# Stepwise Redesign of an Antibody Fv against a DUF4287 Domain-Containing Protein

The target is a DUF4287 domain-containing protein.

Target sequence: MDPLSMEKAMLNNMFEKTGKNIEDWLVLINSCNFFKHGEIVKYLKTKYSLTHGYANLIARKYLANN

Starting binder, an antibody Fv whose VH and VL are each numbered sequentially from their first residue: VH: QVQLQESGPGLVKPSETLSLTCTVSGGSISSGDYEYGWIRQPPGKGLEWIGSIDDSGTTNYNPSLKSRVTISVDTSKNQFSLKMNSMTAADTAVYYCAREDNDLVRYSGYWVEVGFYYWGQGTLVTVSS VL: QSALTQPPSVSGAPGQRVAISCTGSSANIGTFYGVHWYQQLPRTAPKLLIYGNMFRPSGVPDRFSGSQSGTSASLVITGLQPEDEADYFCQSYDDSLDAAVFGTGTKVTVL

Structure prediction before any mutation:
Amino acid sequence: MDPLSMEKAMLNNMFEKTGKNIEDWLVLINSCNFFKHGEIVKYLKTKYSLTHGYANLIARKYLANN
Amino acid sequence: QVQLQESGPGLVKPSETLSLTCTVSGGSISSGDYEYGWIRQPPGKGLEWIGSIDDSGTTNYNPSLKSRVTISVDTSKNQFSLKMNSMTAADTAVYYCAREDNDLVRYSGYWVEVGFYYWGQGTLVTVSS
Amino acid sequence: QSALTQPPSVSGAPGQRVAISCTGSSANIGTFYGVHWYQQLPRTAPKLLIYGNMFRPSGVPDRFSGSQSGTSASLVITGLQPEDEADYFCQSYDDSLDAAVFGTGTKVTVL
């Protein structure tokens, strides 16, 4: 499976796997004023117990928009 | 370019603590979006990830080793370190430090995990009974 | 915790094709985390050969290719060369363990 298809599958499963869709995660992260990938990943894994793959995807999507 | 080099004792007594340091040259630990890891390989065996530390100081550890492993970073020396308590003969291995380069890859509007692109030469640690 | 399963060895004559399987689970390869492959020549550190299932770093010949389907991945070497004799390891991330996981390793022998 290519990386684009993998990302699409994760986005499609995100609500089931994490409890929020990508848009809701981005709103949440935006309120926290992070600007480094590692800060966002640490926050998501420690506070919301997200898996590594989902924390990284959310962080990348947030930083790509900013 | 970026180079990683392990340093530390090659011989450790049973029950004692292993302490290894990885020195990074040709780049700064505090710059970029990098993860720095420790991986070991018992002689004639496969690779085992021990743990990693990122640019914000966040660690992640192999669950089977977590109770006795500490990874840390010293940005003033551009180094990251491994401490592993309660060493046994089963811990005899070549220990590698390595770096993942997450900022090297962007394809068609998404990021691709690269894995460990830069590796040290490895250092053999023998636990003598 | 589980390693990813690889055949212990494969062999081929120069010029032939060999394939190395990497079998995991829905917790690792099946989670859409990319599979990486490393080549380890005798007495050297591993070298990144393939990342994200199928991408080659600069300097890796196109006779090396990777793919992923379901919970398994494959490394294919075409045009096998004597210098390809090495150990090969796959690597993924296991979400249930929150850990990087390596394959058991495959020795490639060139006959």

Every structure here, and every verdict on whether an edit strengthens or weakens binding, is a computed prediction that no measurement has confirmed.

1. After VH T58P (CDR-H2), VH R106V (CDR-H3) and VL N53L (CDR-L2), the binder is predicted to hold on to the target about as tightly as the parent sequence does, the parent being the running best, here the starting binder. It stays the parent. Pro58 still rests against the target's Lys42, as Thr58 did, and position 106 has no lasting contact before or after. Leu53 gives up the side-chain hydrogen bond that Asn53 makes to the backbone of the target's Met1, since its side chain is nonpolar. The three edits come together, so their separate effects stay hidden.

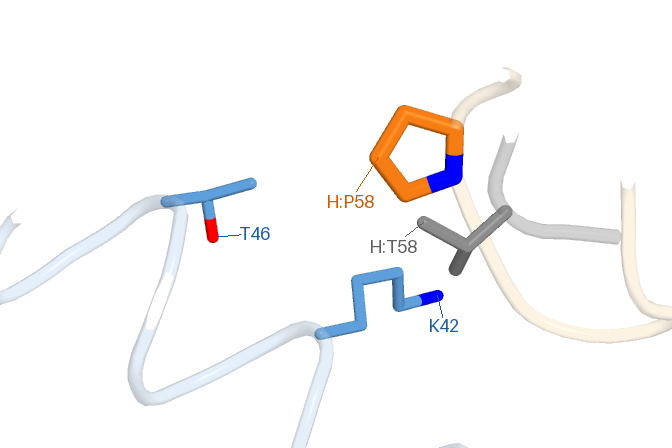
Close-up of VH T58P near the target's Lys42 and Thr46, with the old side chain in gray, the new one in orange and the target's residues in blue. Dashes in these pictures mark polar contacts in a single prediction; the discussion ignores those that don't recur across predictions.

2. The VL Y33N mutation, in CDR-L1, is predicted to boost affinity for the target, and it enters the parent sequence. Tyr33 only grazes the target's Met6 and His52. Asn33 instead forms a side-chain hydrogen bond to the backbone of the target's Gly53, and VH Glu113 gains a hydrogen bond to His52. A likely reason is that the small, polar amide suits this spot better than the bulky ring.

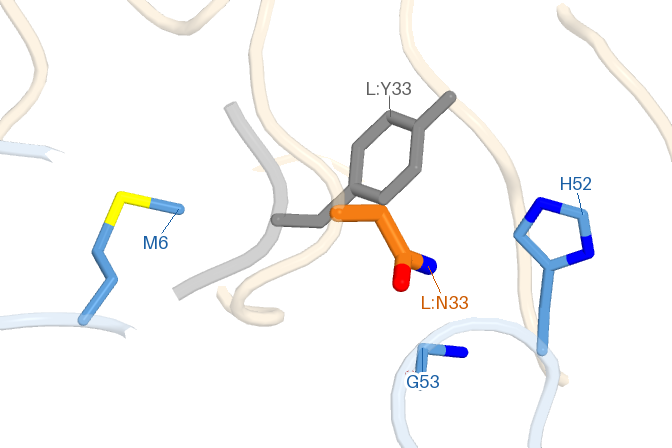
Close-up of VL Y33N with the target's Met6, His52 and Gly53.

3. If the binder undergoes VH G109D, in CDR-H3, its complex with the target is predicted to form about as readily as before, and the parent sequence is unchanged. Gly109 has slight contact with the target's Glu7; Asp109 has slight contact with Glu7 and Lys61. The new negative charge lies near one like charge and one opposite charge, which may roughly offset each other.

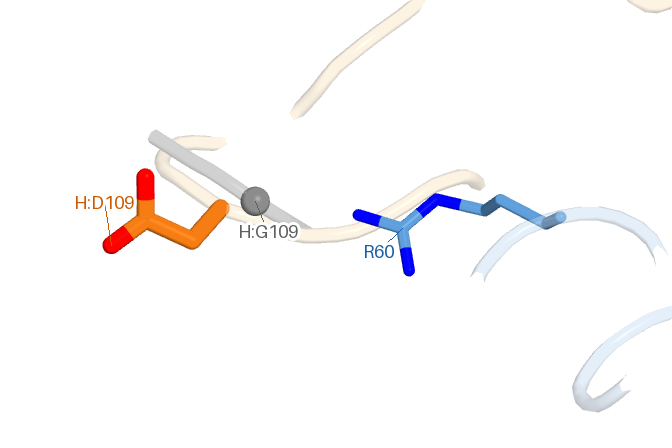
Close-up of VH G109D with the target's Arg60.

4. The VL N53D form of the binder, altered in CDR-L2, is predicted to grip the target less tightly than the parent sequence, so the edit is dropped. Asp53 loses the hydrogen bond from Asn53 to the Met1 backbone and merely brushes the target's Pro3. The whole predicted pose shifts: VH Asp33 trades its salt bridge with the target's Arg60 for a hydrogen bond to the backbone of His37. The added negative charge may be at fault, though with so much movement the contacts cannot settle it.

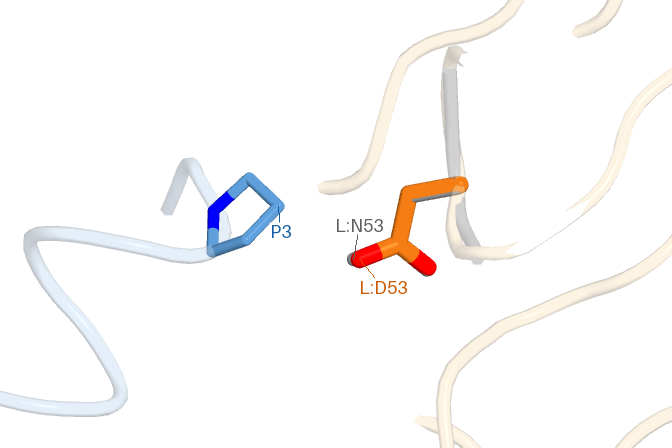
Close-up of VL N53D near the target's Pro3, with the old binder laid onto the new pose.

5. After VH W111Y, in CDR-H3, the binder is predicted to hold on to the target about as tightly as the parent sequence does, and the parent is kept. Both residues make a backbone hydrogen bond to the target's Glu7 and lie against Arg60. Tyr111 also reaches Asn56, while neighboring VH Val112 loses its contact with Pro3. Both side chains are aromatic, which may be why one replaces the other at little cost.

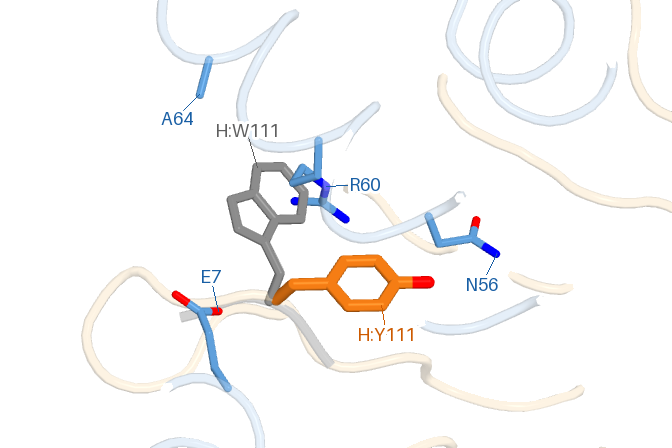
Close-up of VH W111Y with the target's Glu7, Asn56, Arg60 and Ala64.

6. The VH T58S mutation, in CDR-H2, is predicted to spare affinity for the target, and the parent sequence stands. Thr58 rests against the target's Lys42; Ser58, one methyl group smaller, has only slight contact with it. The salt bridge between VH Asp33 and the target's Arg60 also disappears from the model, yet the predicted binding hardly moves.

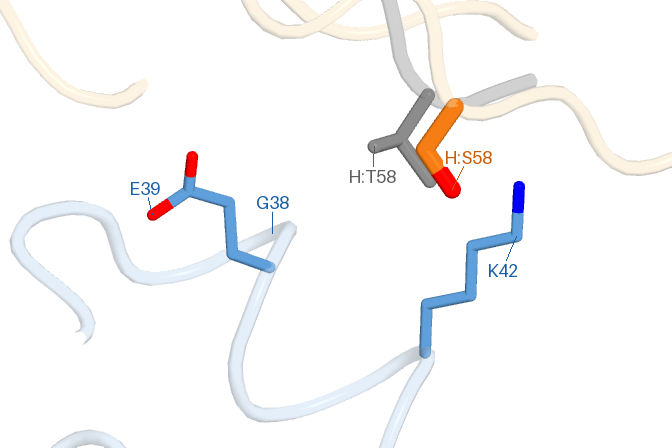
Close-up of VH T58S with the target's Gly38, Glu39 and Lys42.

7. If the binder undergoes VH S56D (CDR-H2), VH Y110I (CDR-H3) and VL Y93Q (CDR-L3), its complex with the target is predicted to form less readily, and the parent sequence remains. Asp56 gains a salt bridge with the target's Lys42, and Ile110 settles against Pro3 and Leu4, where Tyr110 had only slight contact with Leu4 and Glu7. Against these gains, Gln93 keeps its contact with His52 but lacks the hydrogen bond that Tyr93 makes to Lys45, and VH Asp33 loses its salt bridge with Arg60. Which edit does the harm cannot be told.

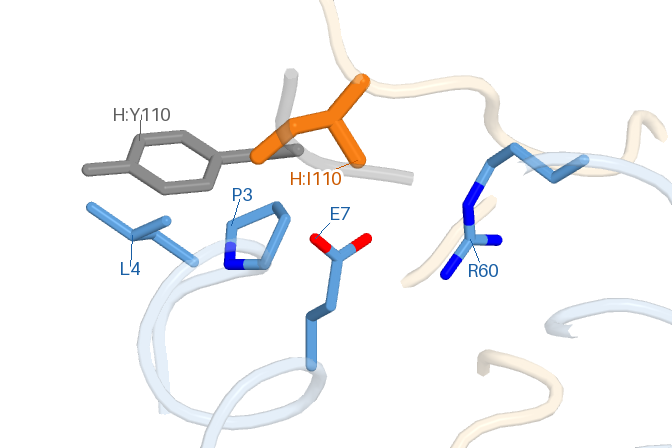
Close-up of VH Y110I with the target's Pro3, Leu4, Glu7 and Arg60.

8. The VH V105H form of the binder, altered in CDR-H3, is predicted to grip the target just as tightly as the parent sequence, which carries on unchanged. Neither Val105 nor His105 has a lasting contact with the target, so a neutral result is unsurprising. The salt bridge from VH Asp33 to the target's Arg60 is absent from this model too.

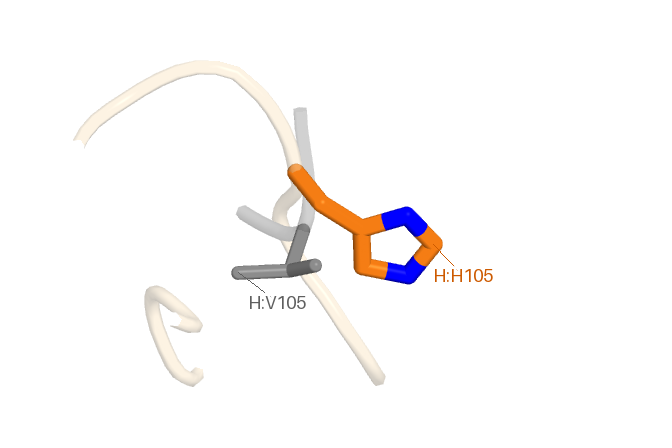
Close-up of VH V105H, with no target residue close enough to be drawn.

9. After VH W111I (CDR-H3) and VL N33S (CDR-L1), the binder is predicted to hold on to the target more loosely than the parent sequence does, and neither edit is kept. Ile111 retains the backbone hydrogen bond to the target's Glu7 and the contact with Arg60, but it is not aromatic. Ser33 loses the hydrogen bond from Asn33 to the Gly53 backbone and only grazes His52. VL Phe32 shifts from Met1 and Ala9 toward Gly53 and Leu57. Either edit, or both, could be responsible.

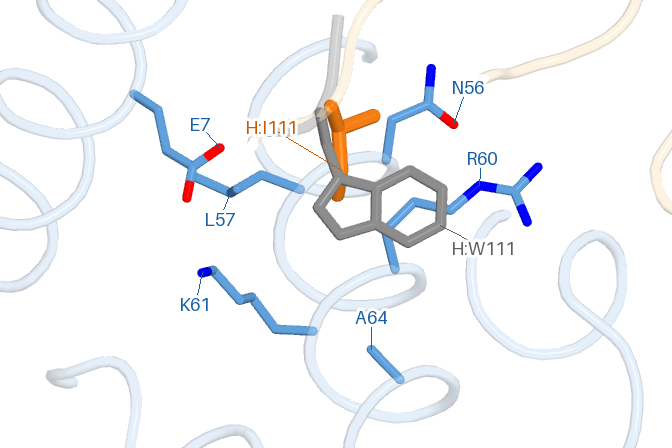
Close-up of VH W111I with the target's Glu7, Asn56, Leu57, Arg60, Lys61 and Ala64.

10. The VH R106T (CDR-H3) and VL M54S (CDR-L2) mutations together are predicted to spare affinity for the target, and the parent sequence holds its place. Arg106 has only slight contact with the target's Ala64, and Thr106 has none that lasts. Met54 lies against Asp2, a contact Ser54 gives up. These appear to be peripheral contacts that the complex can do without.

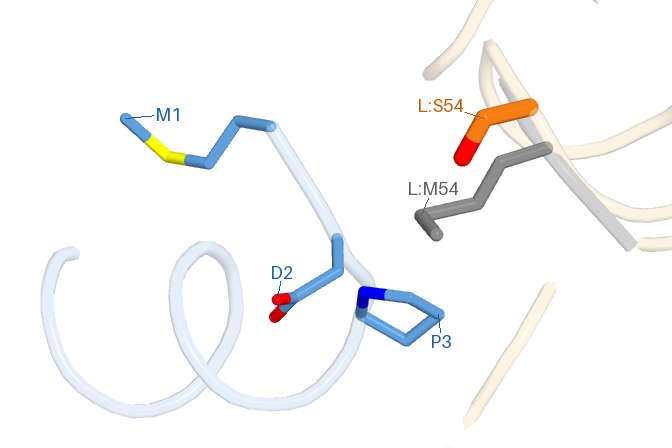
Close-up of VL M54S with the target's Met1, Asp2 and Pro3.

11. If the binder undergoes VL Y93F, in CDR-L3, its complex with the target is predicted to form about as readily, and the parent sequence stays. Phe93 lacks the hydroxyl group, and the hydrogen bond to the target's Lys45 goes with it, but the ring still rests against His52. The aromatic contact may therefore matter more here than the hydrogen bond.

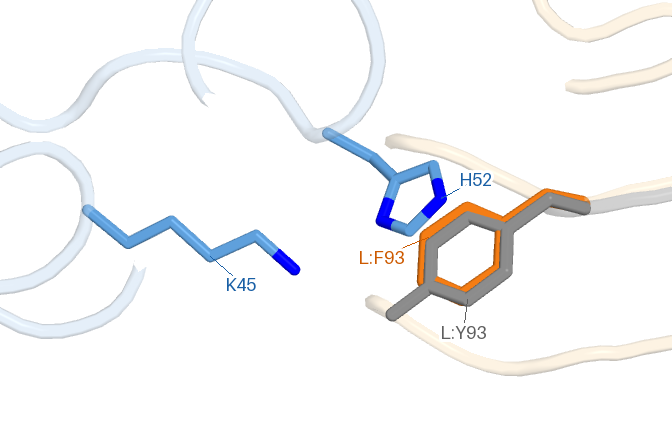
Close-up of VL Y93F with the target's Lys45 and His52.

12. The form of the binder with VH V112I (CDR-H3) and VL Y93L (CDR-L3) is predicted to grip the target less tightly, so the parent sequence is retained. Ile112 keeps Val112's contact with the target's Pro3. Leu93 still meets His52 but has neither an aromatic ring nor the hydrogen bond to Lys45. Losing the ring is a plausible cause, though the paired edit prevents a firm verdict.

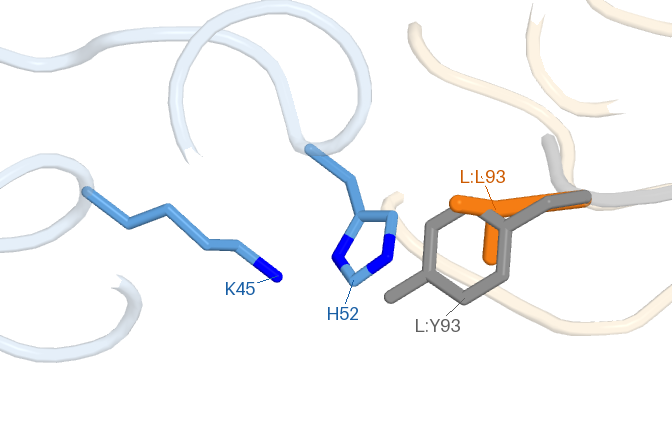
Close-up of VL Y93L with the target's Lys45 and His52.

13. After VH E100S and VH W111Y (both CDR-H3) and VL M54S (CDR-L2), the binder is predicted to hold on to the target more tightly than the parent sequence does, and the triple mutant becomes the new parent. Position 100 has no lasting contact in either form. Tyr111 keeps the backbone hydrogen bond to the target's Glu7 and the contact with Arg60, adding Asn56 and Leu57. Ser54 trades Asp2 for a slight touch on Pro3. In CDR-H2, VH Asp55 gains hydrogen bonds to Lys36 and the Gly38 backbone, and VH Ser56 meets Gly38. W111Y alone is neutral in step 5, so the gain belongs to the set.

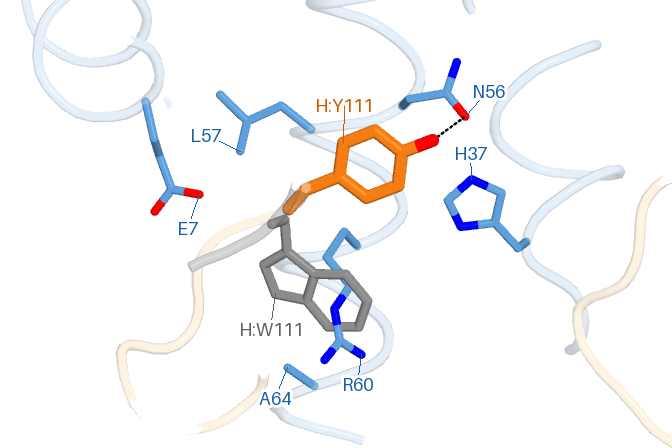
Close-up of VH W111Y with the target's Glu7, His37, Asn56, Leu57, Arg60 and Ala64.

14. The VH Y34D (CDR-H1) and VH T58S (CDR-H2) mutations together are predicted to boost affinity for the target, and both join the parent sequence. Position 34 has no lasting contact with the target before or after, and Ser58 again touches Lys42 less than Thr58 does. VH Asp55 gains a side-chain hydrogen bond to the His37 backbone, while VH Gly109 loses a backbone hydrogen bond to Lys61. T58S alone is neutral in step 6, but on an earlier parent, so the credit stays shared.

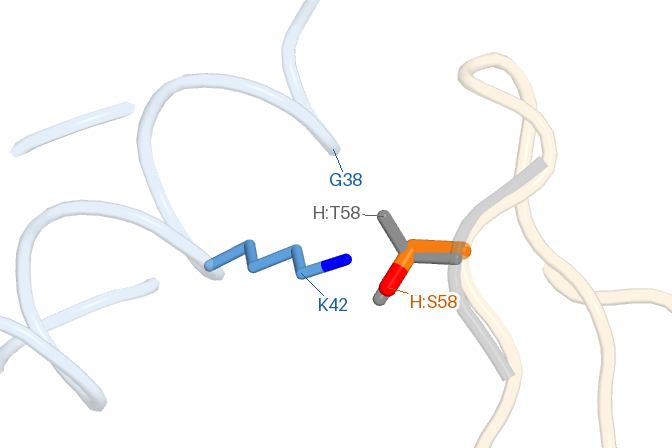
Close-up of VH T58S with the target's Gly38 and Lys42.

15. If the binder undergoes VL F55L, in CDR-L2, its complex with the target is predicted to form more readily, and Leu55 is carried forward in the parent sequence. Phe55 and Leu55 both rest against the target's Pro3, so the listed contacts do not explain the gain. Perhaps the smaller nonpolar side chain simply fits better beside the proline.

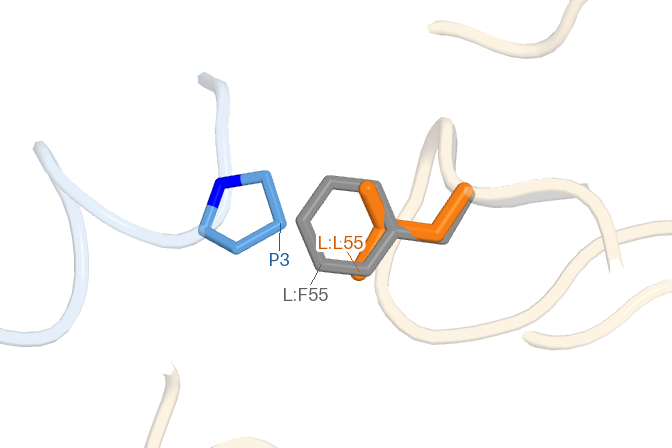
Close-up of VL F55L with the target's Pro3.

16. The form of the binder with VH S30E (CDR-H1) and VL D95S (CDR-L3) is predicted to grip the target far less tightly, and the parent sequence is left as it was. Glu30 has the same slight contact with the target's Lys36 as Ser30. Ser95 mostly gives up Asp95's contact with Thr51, and VL Asn33 loses its hydrogen bond to the Gly53 backbone. The visible losses lie on the VL side, which points toward D95S without proving it.

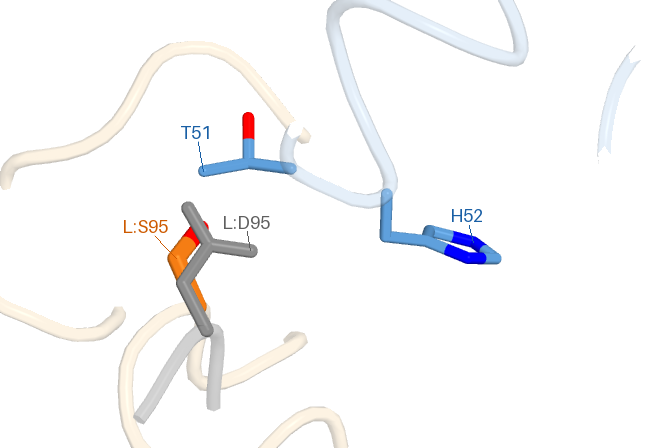
Close-up of VL D95S with the target's Thr51 and His52.

17. After VH D33L, in CDR-H1, the binder is predicted to hold on to the target about as tightly as the parent sequence does, and the parent does not change. Leu33 still rests against the target's His37 but, being uncharged, cannot keep Asp33's salt bridge with Arg60. VH Glu113 forms one with Arg60 instead, giving up its hydrogen bond to His52, and VH Asn102 loses its hydrogen bond to Arg60. The substitute salt bridge may compensate for the lost one.

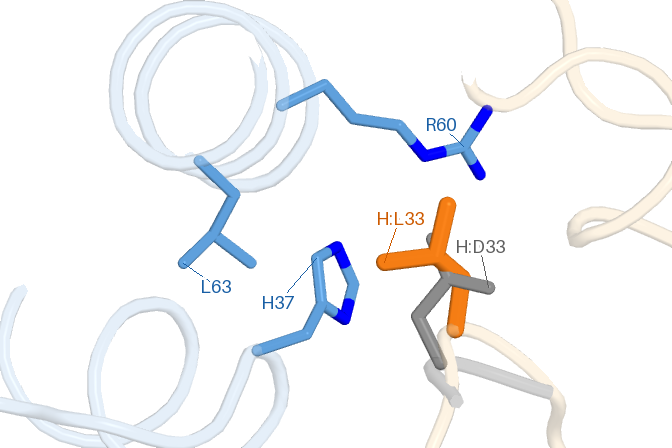
Close-up of VH D33L with the target's His37, Arg60 and Leu63.

18. The VH D54S (CDR-H2) and VH E113Y (CDR-H3) mutations together are predicted to compromise affinity for the target, and the parent sequence is kept. Position 54 has slight contact with the target's Gly38 in both forms. Tyr113 lies against His52 in place of Glu113's hydrogen bond. New hydrogen bonds run from VH Ser56 to the Glu39 backbone and from VL Asp95 to the His52 backbone, yet they do not rescue the prediction. Two acidic side chains are lost at once, so the blame cannot be divided.

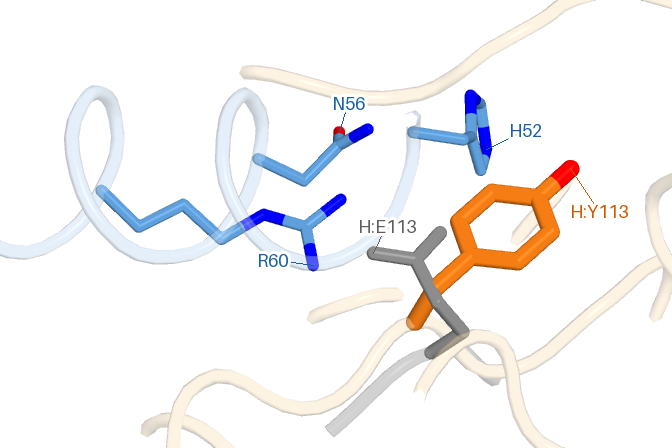
Close-up of VH E113Y with the target's His52, Asn56 and Arg60.

The overall best is the parent sequence set in step 15, predicted to bind far more tightly than the starting binder. It carries VH Y34D, T58S, E100S and W111Y, and VL Y33N, M54S and F55L.

Final binder: VH: QVQLQESGPGLVKPSETLSLTCTVSGGSISSGDDEYGWIRQPPGKGLEWIGSIDDSGSTNYNPSLKSRVTISVDTSKNQFSLKMNSMTAADTAVYYCARSDNDLVRYSGYYVEVGFYYWGQGTLVTVSS VL: QSALTQPPSVSGAPGQRVAISCTGSSANIGTFNGVHWYQQLPRTAPKLLIYGNSLRPSGVPDRFSGSQSGTSASLVITGLQPEDEADYFCQSYDDSLDAAVFGTGTKVTVL

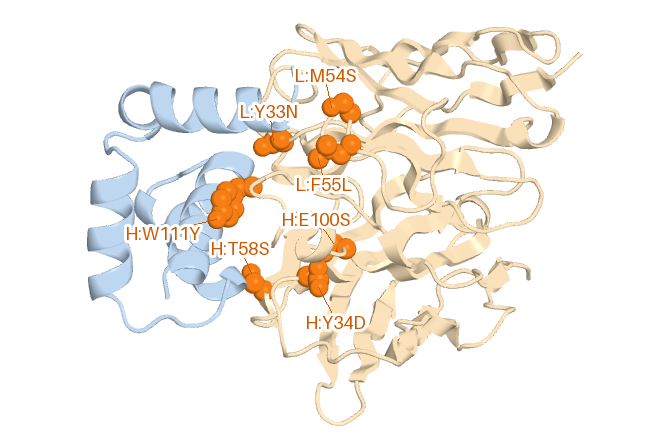
The whole final complex, with the target in pale blue, the binder in pale orange and the side chains that differ from the start as orange spheres.

What does this target want from a binder? The clearest predictions come from edits tested alone. They favor a small polar asparagine at VL 33, beside the target's Gly53, and leucine over phenylalanine at VL 55, against Pro3. They disfavor aspartate at VL 53, near Met1 and Pro3.

An aromatic side chain looks sensible at VL 93, against His52: phenylalanine serves about as well as tyrosine, while leucine and glutamine appear only in weaker combinations. At VH 111, tyrosine matches tryptophan, and isoleucine appears only in a weaker pair.

The target's Arg60 and Lys45 offer positive charge. VH Asp33 and Glu113 can each pair with Arg60, and losing Asp33 alone is tolerated. The predictions lean toward keeping Glu113 and VL Asp95, though each was replaced only alongside another edit. VL Asp98, which bridges to Lys45, and VL Gln68, which bonds to Met1, are part of the final interface but were never varied.

VH 58, 105, 106 and 109 seem tolerant, and have little or no contact to lose. Finally, an added salt bridge is no guarantee: VH S56D gains one in a combination that is still predicted to bind less well.